Scientist: The target is a metal-binding protein from Cyanobacteriota, possibly just one domain of it. The site spans several strands and their neighboring loops.

Target sequence: MTQTTLFVCSLCRFSKDEASRDGISGGQHLINQLHQFLTDSGLQDVVRLEPLRCMAGCSHPCNVSLAAPGKLTFVLSQISPTEGAKAVSAFCQQYATSPDGKVPYSERPNSVREATAFVLPPLPTDAPTR

Starting minibinder, 63 residues: EDEAIRKFRRWLKRGNPDLSEEQIEKAVEAFRRFLRERGSPPDSRTIRFIAQIYEHQLKRYYS

Folding the sequences together gives this model.
Amino acid sequence: MTQTTLFVCSLCRFSKDEASRDGISGGQHLINQLHQFLTDSGLQDVVRLEPLRCMAGCSHPCNVSLAAPGKLTFVLSQISPTEGAKAVSAFCQQYATSPDGKVPYSERPNSVREATAFVLPPLPTDAPTR
Amino acid sequence: EDEAIRKFRRWLKRGNPDLSEEQIEKAVEAFRRFLRERGSPPDSRTIRFIAQIYEHQLKRYYS
């Protein structure tokens, strides 16, 4: 059951002055780190990691969004490609266990709180399950 | 608010021209709720960003 998806921009830079290291973008580095942390936490079957080639927020690297059917969407900006994966992975676990995606502000990792650009309402469903 | 909805719809269609009207209206409904909770429309760049966020979800979950 992999309904939770973590969308990560693969084209984000490491910083304004550094697009890549050893041929790997900041976004791809973050994806690699997230994959490792999710696997190490046993979340590889709970959270789908989905790389994206374009998110309009790439002027504020790195960008991630976290979504699932019927849940709030979290949009995170300025996630550190070298330091941010642990906190994002921890937040994924909190989000996945929340039925509506709400995670109390005080319980969110500090770097996730600081990186939250906005929280979006869920896409509506046509037919609620009884 | 109406102008923000028009911009959102335009960006959504531009990002994925194959979206059905049903998919588009689901996203518009969610964005309208966002505007209500926010109390004022965001700038055009933010509207574009939000449209892309919902477009990816529509593709992943509702196509």
């Amino acid at each position: 059951m992999t309904q939770t998806t973590l969308f990560v921009c693969s084209l984000c830079r490491f910083s304004k002055d550094e697009a890549s290291r050893d041929g790997i973008s900041g976004g791809q580095h973050l994806i690699n780190q997230l994959h490792q942390f999710l696997t190490d936490s046993g979340l590889q079957d709970v959270v789908r990691l989905e790389p994206l080639r374009c998110m309009a927020g790439c002027s504020h690297p790195c960008n991630v969004s976290l979504a699932a059917p019927g849940k709030l969407t979290f949009v995170l900006s300025q996630i550190s490609p070298t330091e941010g994966a642990k906190a994002v992975s921890a937040f994924c676990q909190q989000y996945a266990t929340s039925p509506d995606g709400k995670v109390p502000y005080s319980e969110r990792p500090n770097s996730v709180r600081e990186a939250t650009a906005f929280v979006l309402p869920p896409l509506p469903t046509d037919a609620p399950t009884r | 608010e109406d102008e923000a909805i028009r911009k959102f719809r335009r960006w959504l269609k531009r990002g994925n021209p194959d979206l059905s009207e049903e998919q588009i209206e689901k996203a518009v409904e969610a964005f309208r709720r966002f505007l209500r909770e926010r109390g004022s429309p965001p700038d055009s760049r933010t509207i574009r960003f939000i449209a892309q966020i919902y477009e990816h979800q529509l593709k992943r979950y509702y196509s």

Colleague: The structures and the effects of mutations all come from computation, not experiment.

Scientist: Binder Ala30, in helix 2, rests against target Leu123. What's Ala30→Phe likely to do to binding?

Colleague: Likely diminish it greatly. No reliable bound arrangement emerges, perhaps because a ring cannot fit where the methyl group sits.

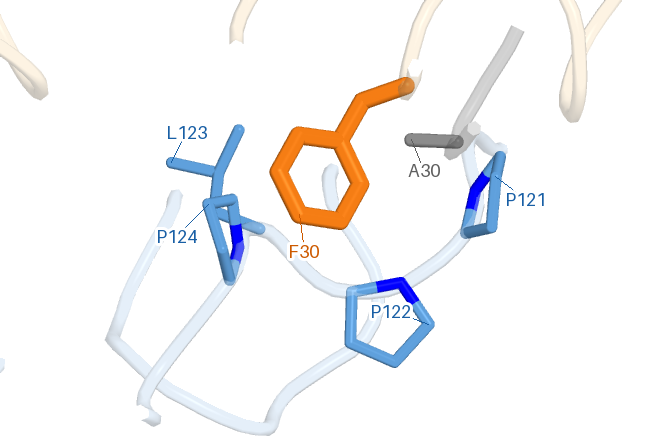
Ala30→Phe near target Pro121 to Leu123 and Pro124, with the old side chain gray, the new one orange and target residues blue. Here and below, any dashes link polar atoms that lie close in one sampled model; the text goes by what most predictions agree on, which may be fewer bonds.

Scientist: Consider Arg48→Lys in helix 3, where the arginine touches target Ala56. Does it raise, lower, or preserve binding?

Colleague: The prediction is that it preserves it. Lysine makes no lasting contact, and binder Ile50 leaves target Phe118, so those contacts seem dispensable. The starting design remains the running best.

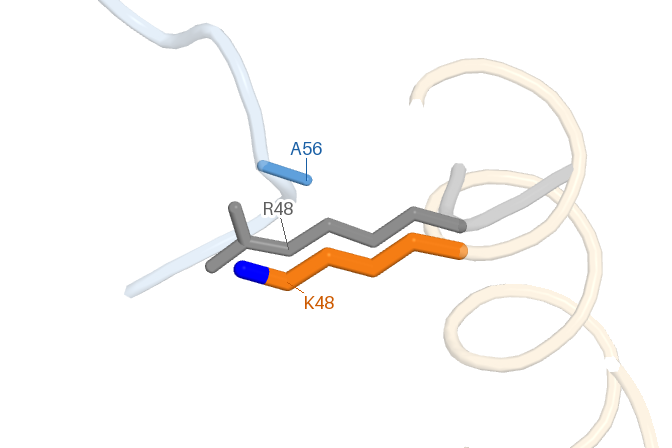
Arg48→Lys beside target Ala56.

Scientist: Back at Ala30, against target Leu123, describe how the Ala30→Tyr mutant binds compared with the running best.

Colleague: Far more weakly, by prediction. As with phenylalanine, the binder cannot be placed with confidence, suggesting too little room.

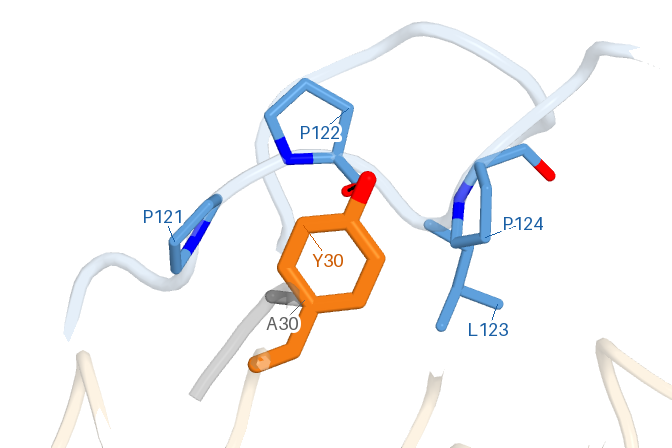
Ala30→Tyr with target Pro121, Leu123 and Pro124.

Scientist: Phe34, in binder helix 2, lies against target Leu120 and Pro121. Could Phe34→Tyr give a tighter hold?

Colleague: No, the modelled hold stays similar. Tyrosine keeps both contacts, and its hydroxyl apparently adds little. Phe34 stays.

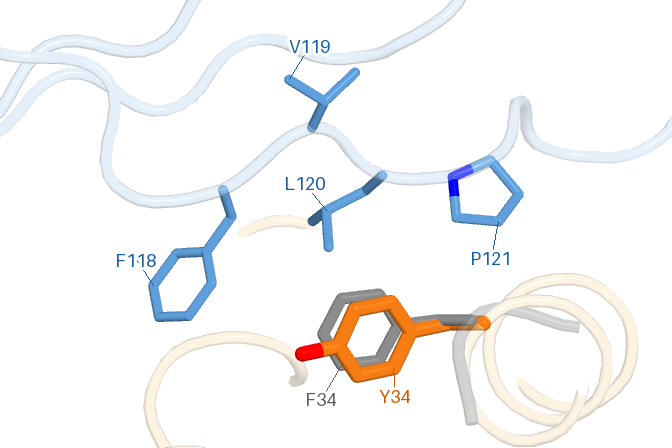
Phe34→Tyr near target Phe118, Leu120 and Pro121.

Scientist: Phe49, in binder helix 3, touches target Met55, Ala56, Gly57, Asn63, Val75 and Phe118. Should I prioritize Phe49→Met?

Colleague: No particular reason; predicted binding is about unchanged, and Phe49 stays. Methionine retains only target Phe118, so the contacts don't explain this tolerance.

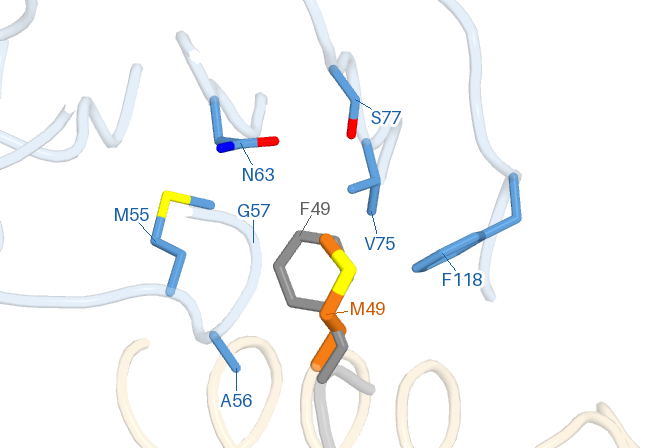
Phe49→Met among target Met55, Ala56, Asn63, Val75 and Phe118.

Scientist: His56, in the same helix, meets target Phe7 and Leu52. What's His56→Asn likely to do to binding?

Colleague: Likely enhance it, so it joins the running best. Asparagine touches the same residues; its smaller amide may fit against the strands more comfortably than a ring.

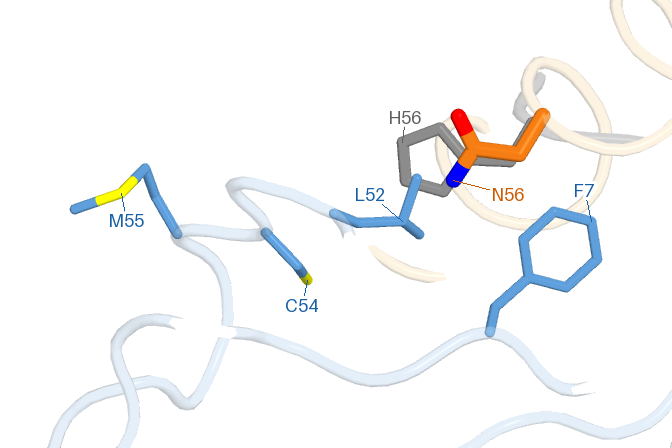
His56→Asn beside target Phe7 and Leu52.

Scientist: Consider Asn16→Asp + Glu29→Arg + Leu58→Ile. The binder's loop residue Asn16 has no stable target contact, Glu29 in helix 2 touches target Pro124, and Leu58 in helix 3 touches target Leu123. Does this raise, lower, or preserve binding?

Colleague: It raises predicted binding, and all three carry forward. Asp16 still lacks a partner, Arg29 keeps target Pro124, and Ile58 only grazes target Leu123. Binder Arg60 gains a hydrogen bond to target Thr5. This mutant alone cannot show which mutation helps.

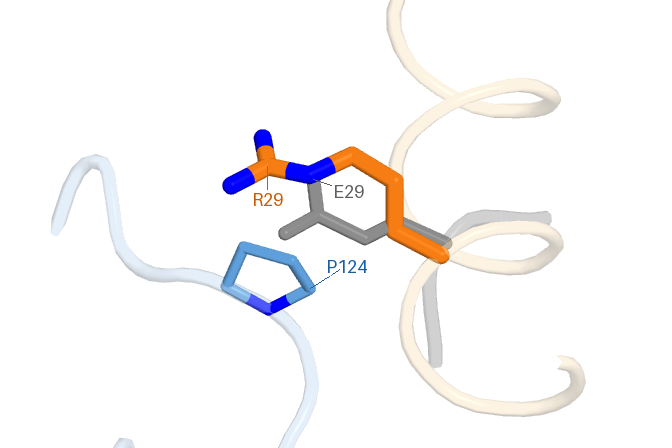
Glu29→Arg beside target Pro124.

Scientist: Ile50, in binder helix 3, sits against target Phe118 and Leu120. Describe how Ile50→Gln binds compared with the running best.

Colleague: It is expected to bind more weakly. Glutamine reaches both residues, but a polar amide probably suits that greasy patch poorly. Binder Arg60 also trades its bond to target Thr5 for a salt bridge with target Glu50.

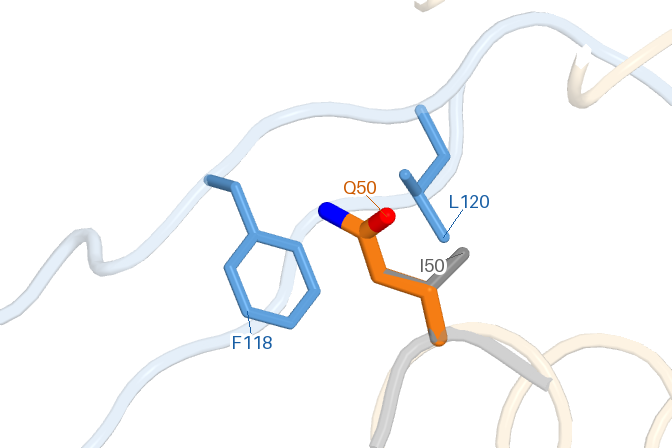
Ile50→Gln with target Phe118 and Leu120.

Scientist: Tyr62, in the binder's terminal loop, leans on target Leu123. Could Tyr62→Ile give a tighter hold?

Colleague: No, a much looser predicted hold. Isoleucine finds no steady partner, perhaps lacking the ring's reach. Binder Arg60 again swaps target Thr5 for Glu50.

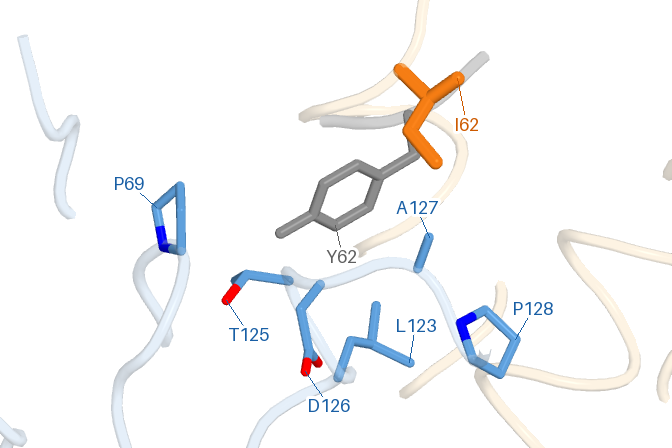
Tyr62→Ile near target Pro69, Leu123 and Thr125 to Pro128.

Scientist: In binder helix 2, Ala27 grazes target Leu123 and Arg33 touches target Pro121, while binder Arg48 now has no stable contact. Should I prioritize Ala27→His + Arg33→Leu + Arg48→Met?

Colleague: No, deprioritize it; computed binding falls sharply. No convincing complex emerges. Histidine might crowd the interface, but the mutations' effects cannot be separated.

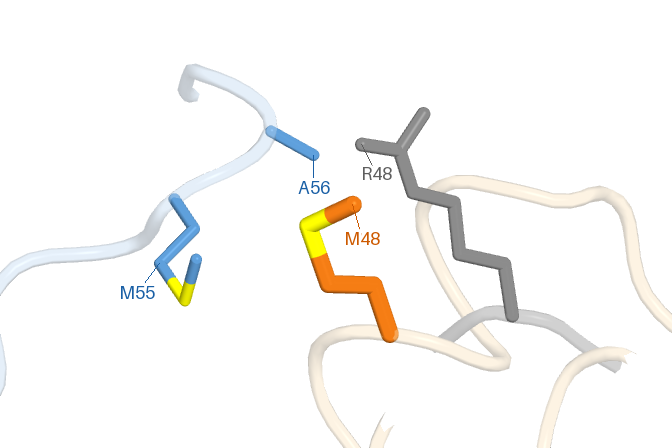
Arg48→Met near target Met55 and Ala56.

Scientist: Tyr54, in binder helix 3, contacts target Leu120 and Leu123 and hydrogen-bonds to the backbone of target Pro121. What's Tyr54→Val likely to do to binding?

Colleague: Likely diminish it severely. Valine keeps only Leu123, and binder Ile53 loses target Leu120 too. Both the ring's packing and the hydroxyl's bond probably matter.

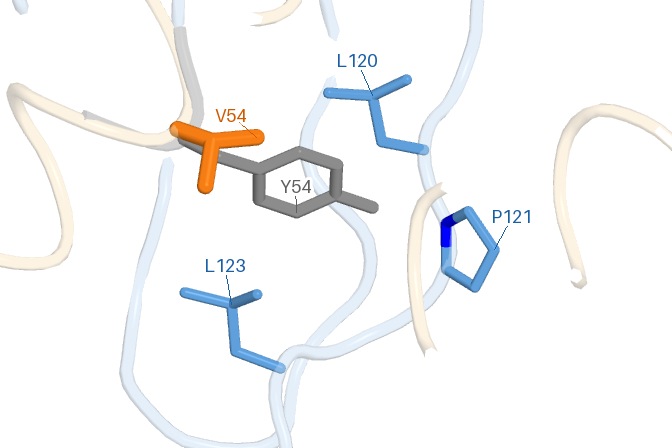
Tyr54→Val with target Leu120, Pro121 and Leu123.

Scientist: Consider the reversion Arg29→Glu, where the arginine touches target Pro124. Does it raise, lower, or preserve binding?

Colleague: It preserves modelled binding. Either charge can rest on that proline, suggesting the earlier gain owes more to binder Asp16, Ile58 or both. Arg29 stays.

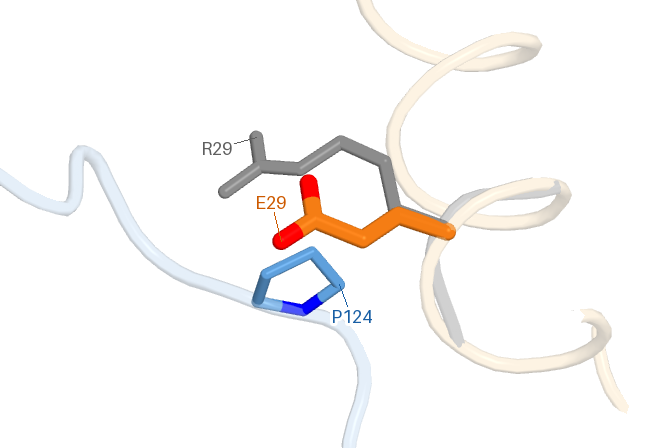
Arg29→Glu beside target Pro124.

Scientist: Binder Ala27 just brushes target Leu123. Describe how Ala27→Phe binds compared with the running best.

Colleague: Much more weakly, in the prediction. Yet the ring lies against Leu123, and binder Phe34 gains target Phe118, so contacts don't explain the drop. Bulk here may strain the fit, which would also agree with the histidine-containing mutant.

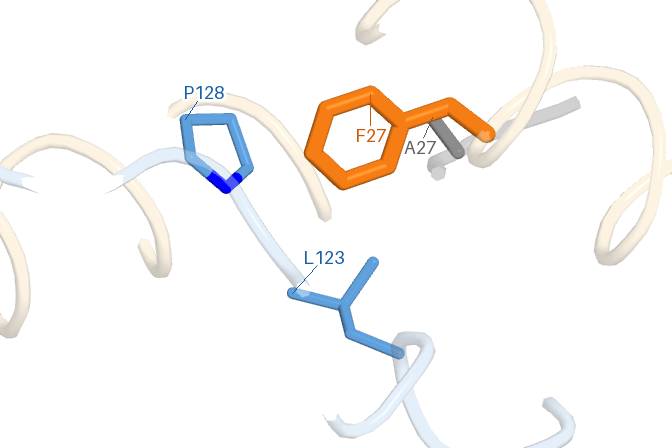
Ala27→Phe near target Leu123 and Pro128.

Scientist: Thr46, in binder helix 3, touches target Phe118. Could Thr46→Asp give a tighter hold?

Colleague: Yes, a tighter hold is predicted, and it enters the running best. Aspartate still touches Phe118, a contact that binder Phe34 gains and binder Phe49 loses. That repacking may help, though the cause is unclear.

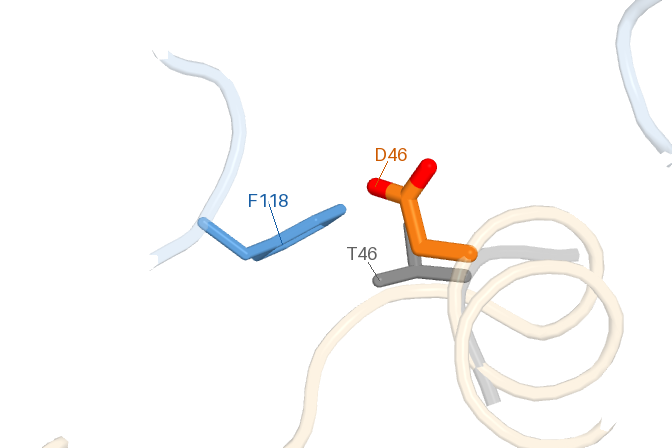
Thr46→Asp beside target Phe118.

Scientist: Arg60, in binder helix 3, hydrogen-bonds to target Thr5 and the Thr2 backbone. It also forms a salt bridge with target Glu50 and touches target Phe7 and the like-charged target Arg48. Should I prioritize Arg60→Ser?

Colleague: No, deprioritize it; expected binding falls steeply. Serine keeps Phe7 and hydrogen-bonds to Glu50, but losing the salt bridge and threonine bonds probably outweighs any relief from repulsion. Other contacts shift too, with binder Tyr61 losing its bond to the backbone of target Gln3.

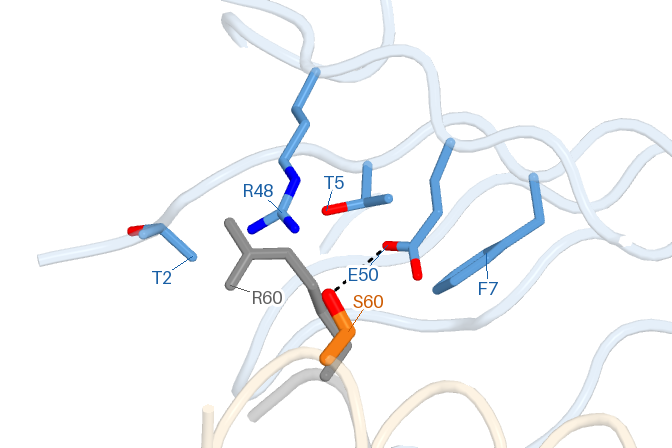
Arg60→Ser among target Thr2, Thr5, Phe7, Arg48 and Glu50.

Scientist: Ile53, in binder helix 3, meets target Val75 and Leu120. What's Ile53→Thr likely to do to binding?

Colleague: Likely nothing. Threonine keeps both contacts, perhaps because it branches similarly and retains a methyl group. Ile53 stays.

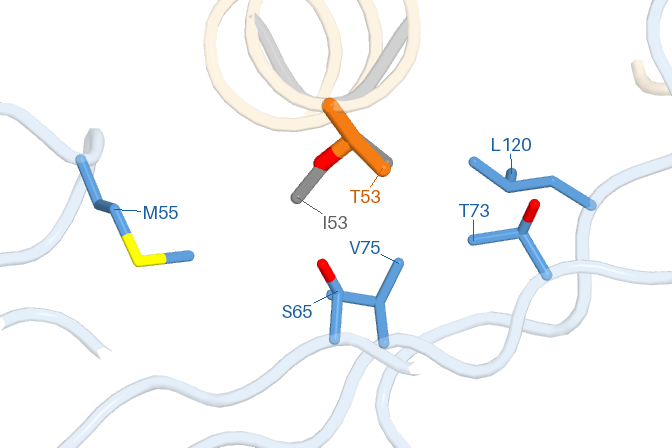
Ile53→Thr near target Thr73, Val75 and Leu120.

Scientist: Which design comes out best overall?

Colleague: The one carrying Asn16→Asp + Glu29→Arg + Thr46→Asp + His56→Asn + Leu58→Ile. It has a confidently modelled interface and is predicted to bind far better than the start.

Final sequence: EDEAIRKFRRWLKRGDPDLSEEQIEKAVRAFRRFLRERGSPPDSRDIRFIAQIYENQIKRYYS

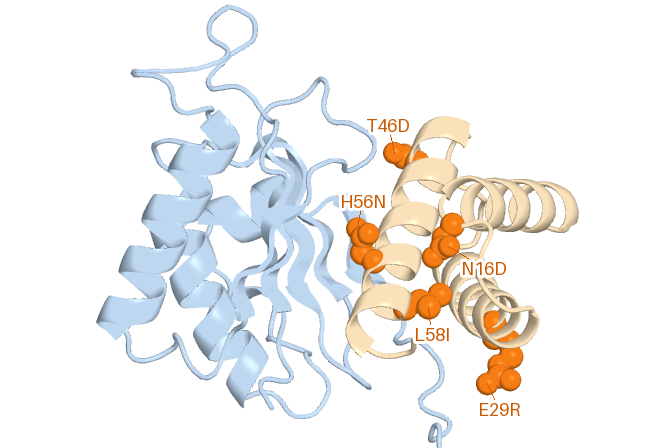
The final complex, with the target pale blue, the binder pale orange and side chains that differ from the start as orange spheres.

Scientist: So what does this target want from a binder?

Colleague: The predictions favor hydrophobic packing along target Phe118 to Leu123. On the binder, that means nonpolar Ile50, Tyr54 with its backbone hydrogen bond, and the ring of Tyr62. They also favor long, positive Arg60 reaching target Glu50 and Thr5, along with asparagine at binder position 56 and aspartate at 46. Asp16 and Ile58 have support only in combination.

Binder positions 29, 34, 48, 49 and 53 tolerate the individual replacements tried. The changes to avoid, by these predictions, are bulky side chains in place of Ala27 or Ala30, a polar one at 50, and shorter ones at 54, 60 or 62.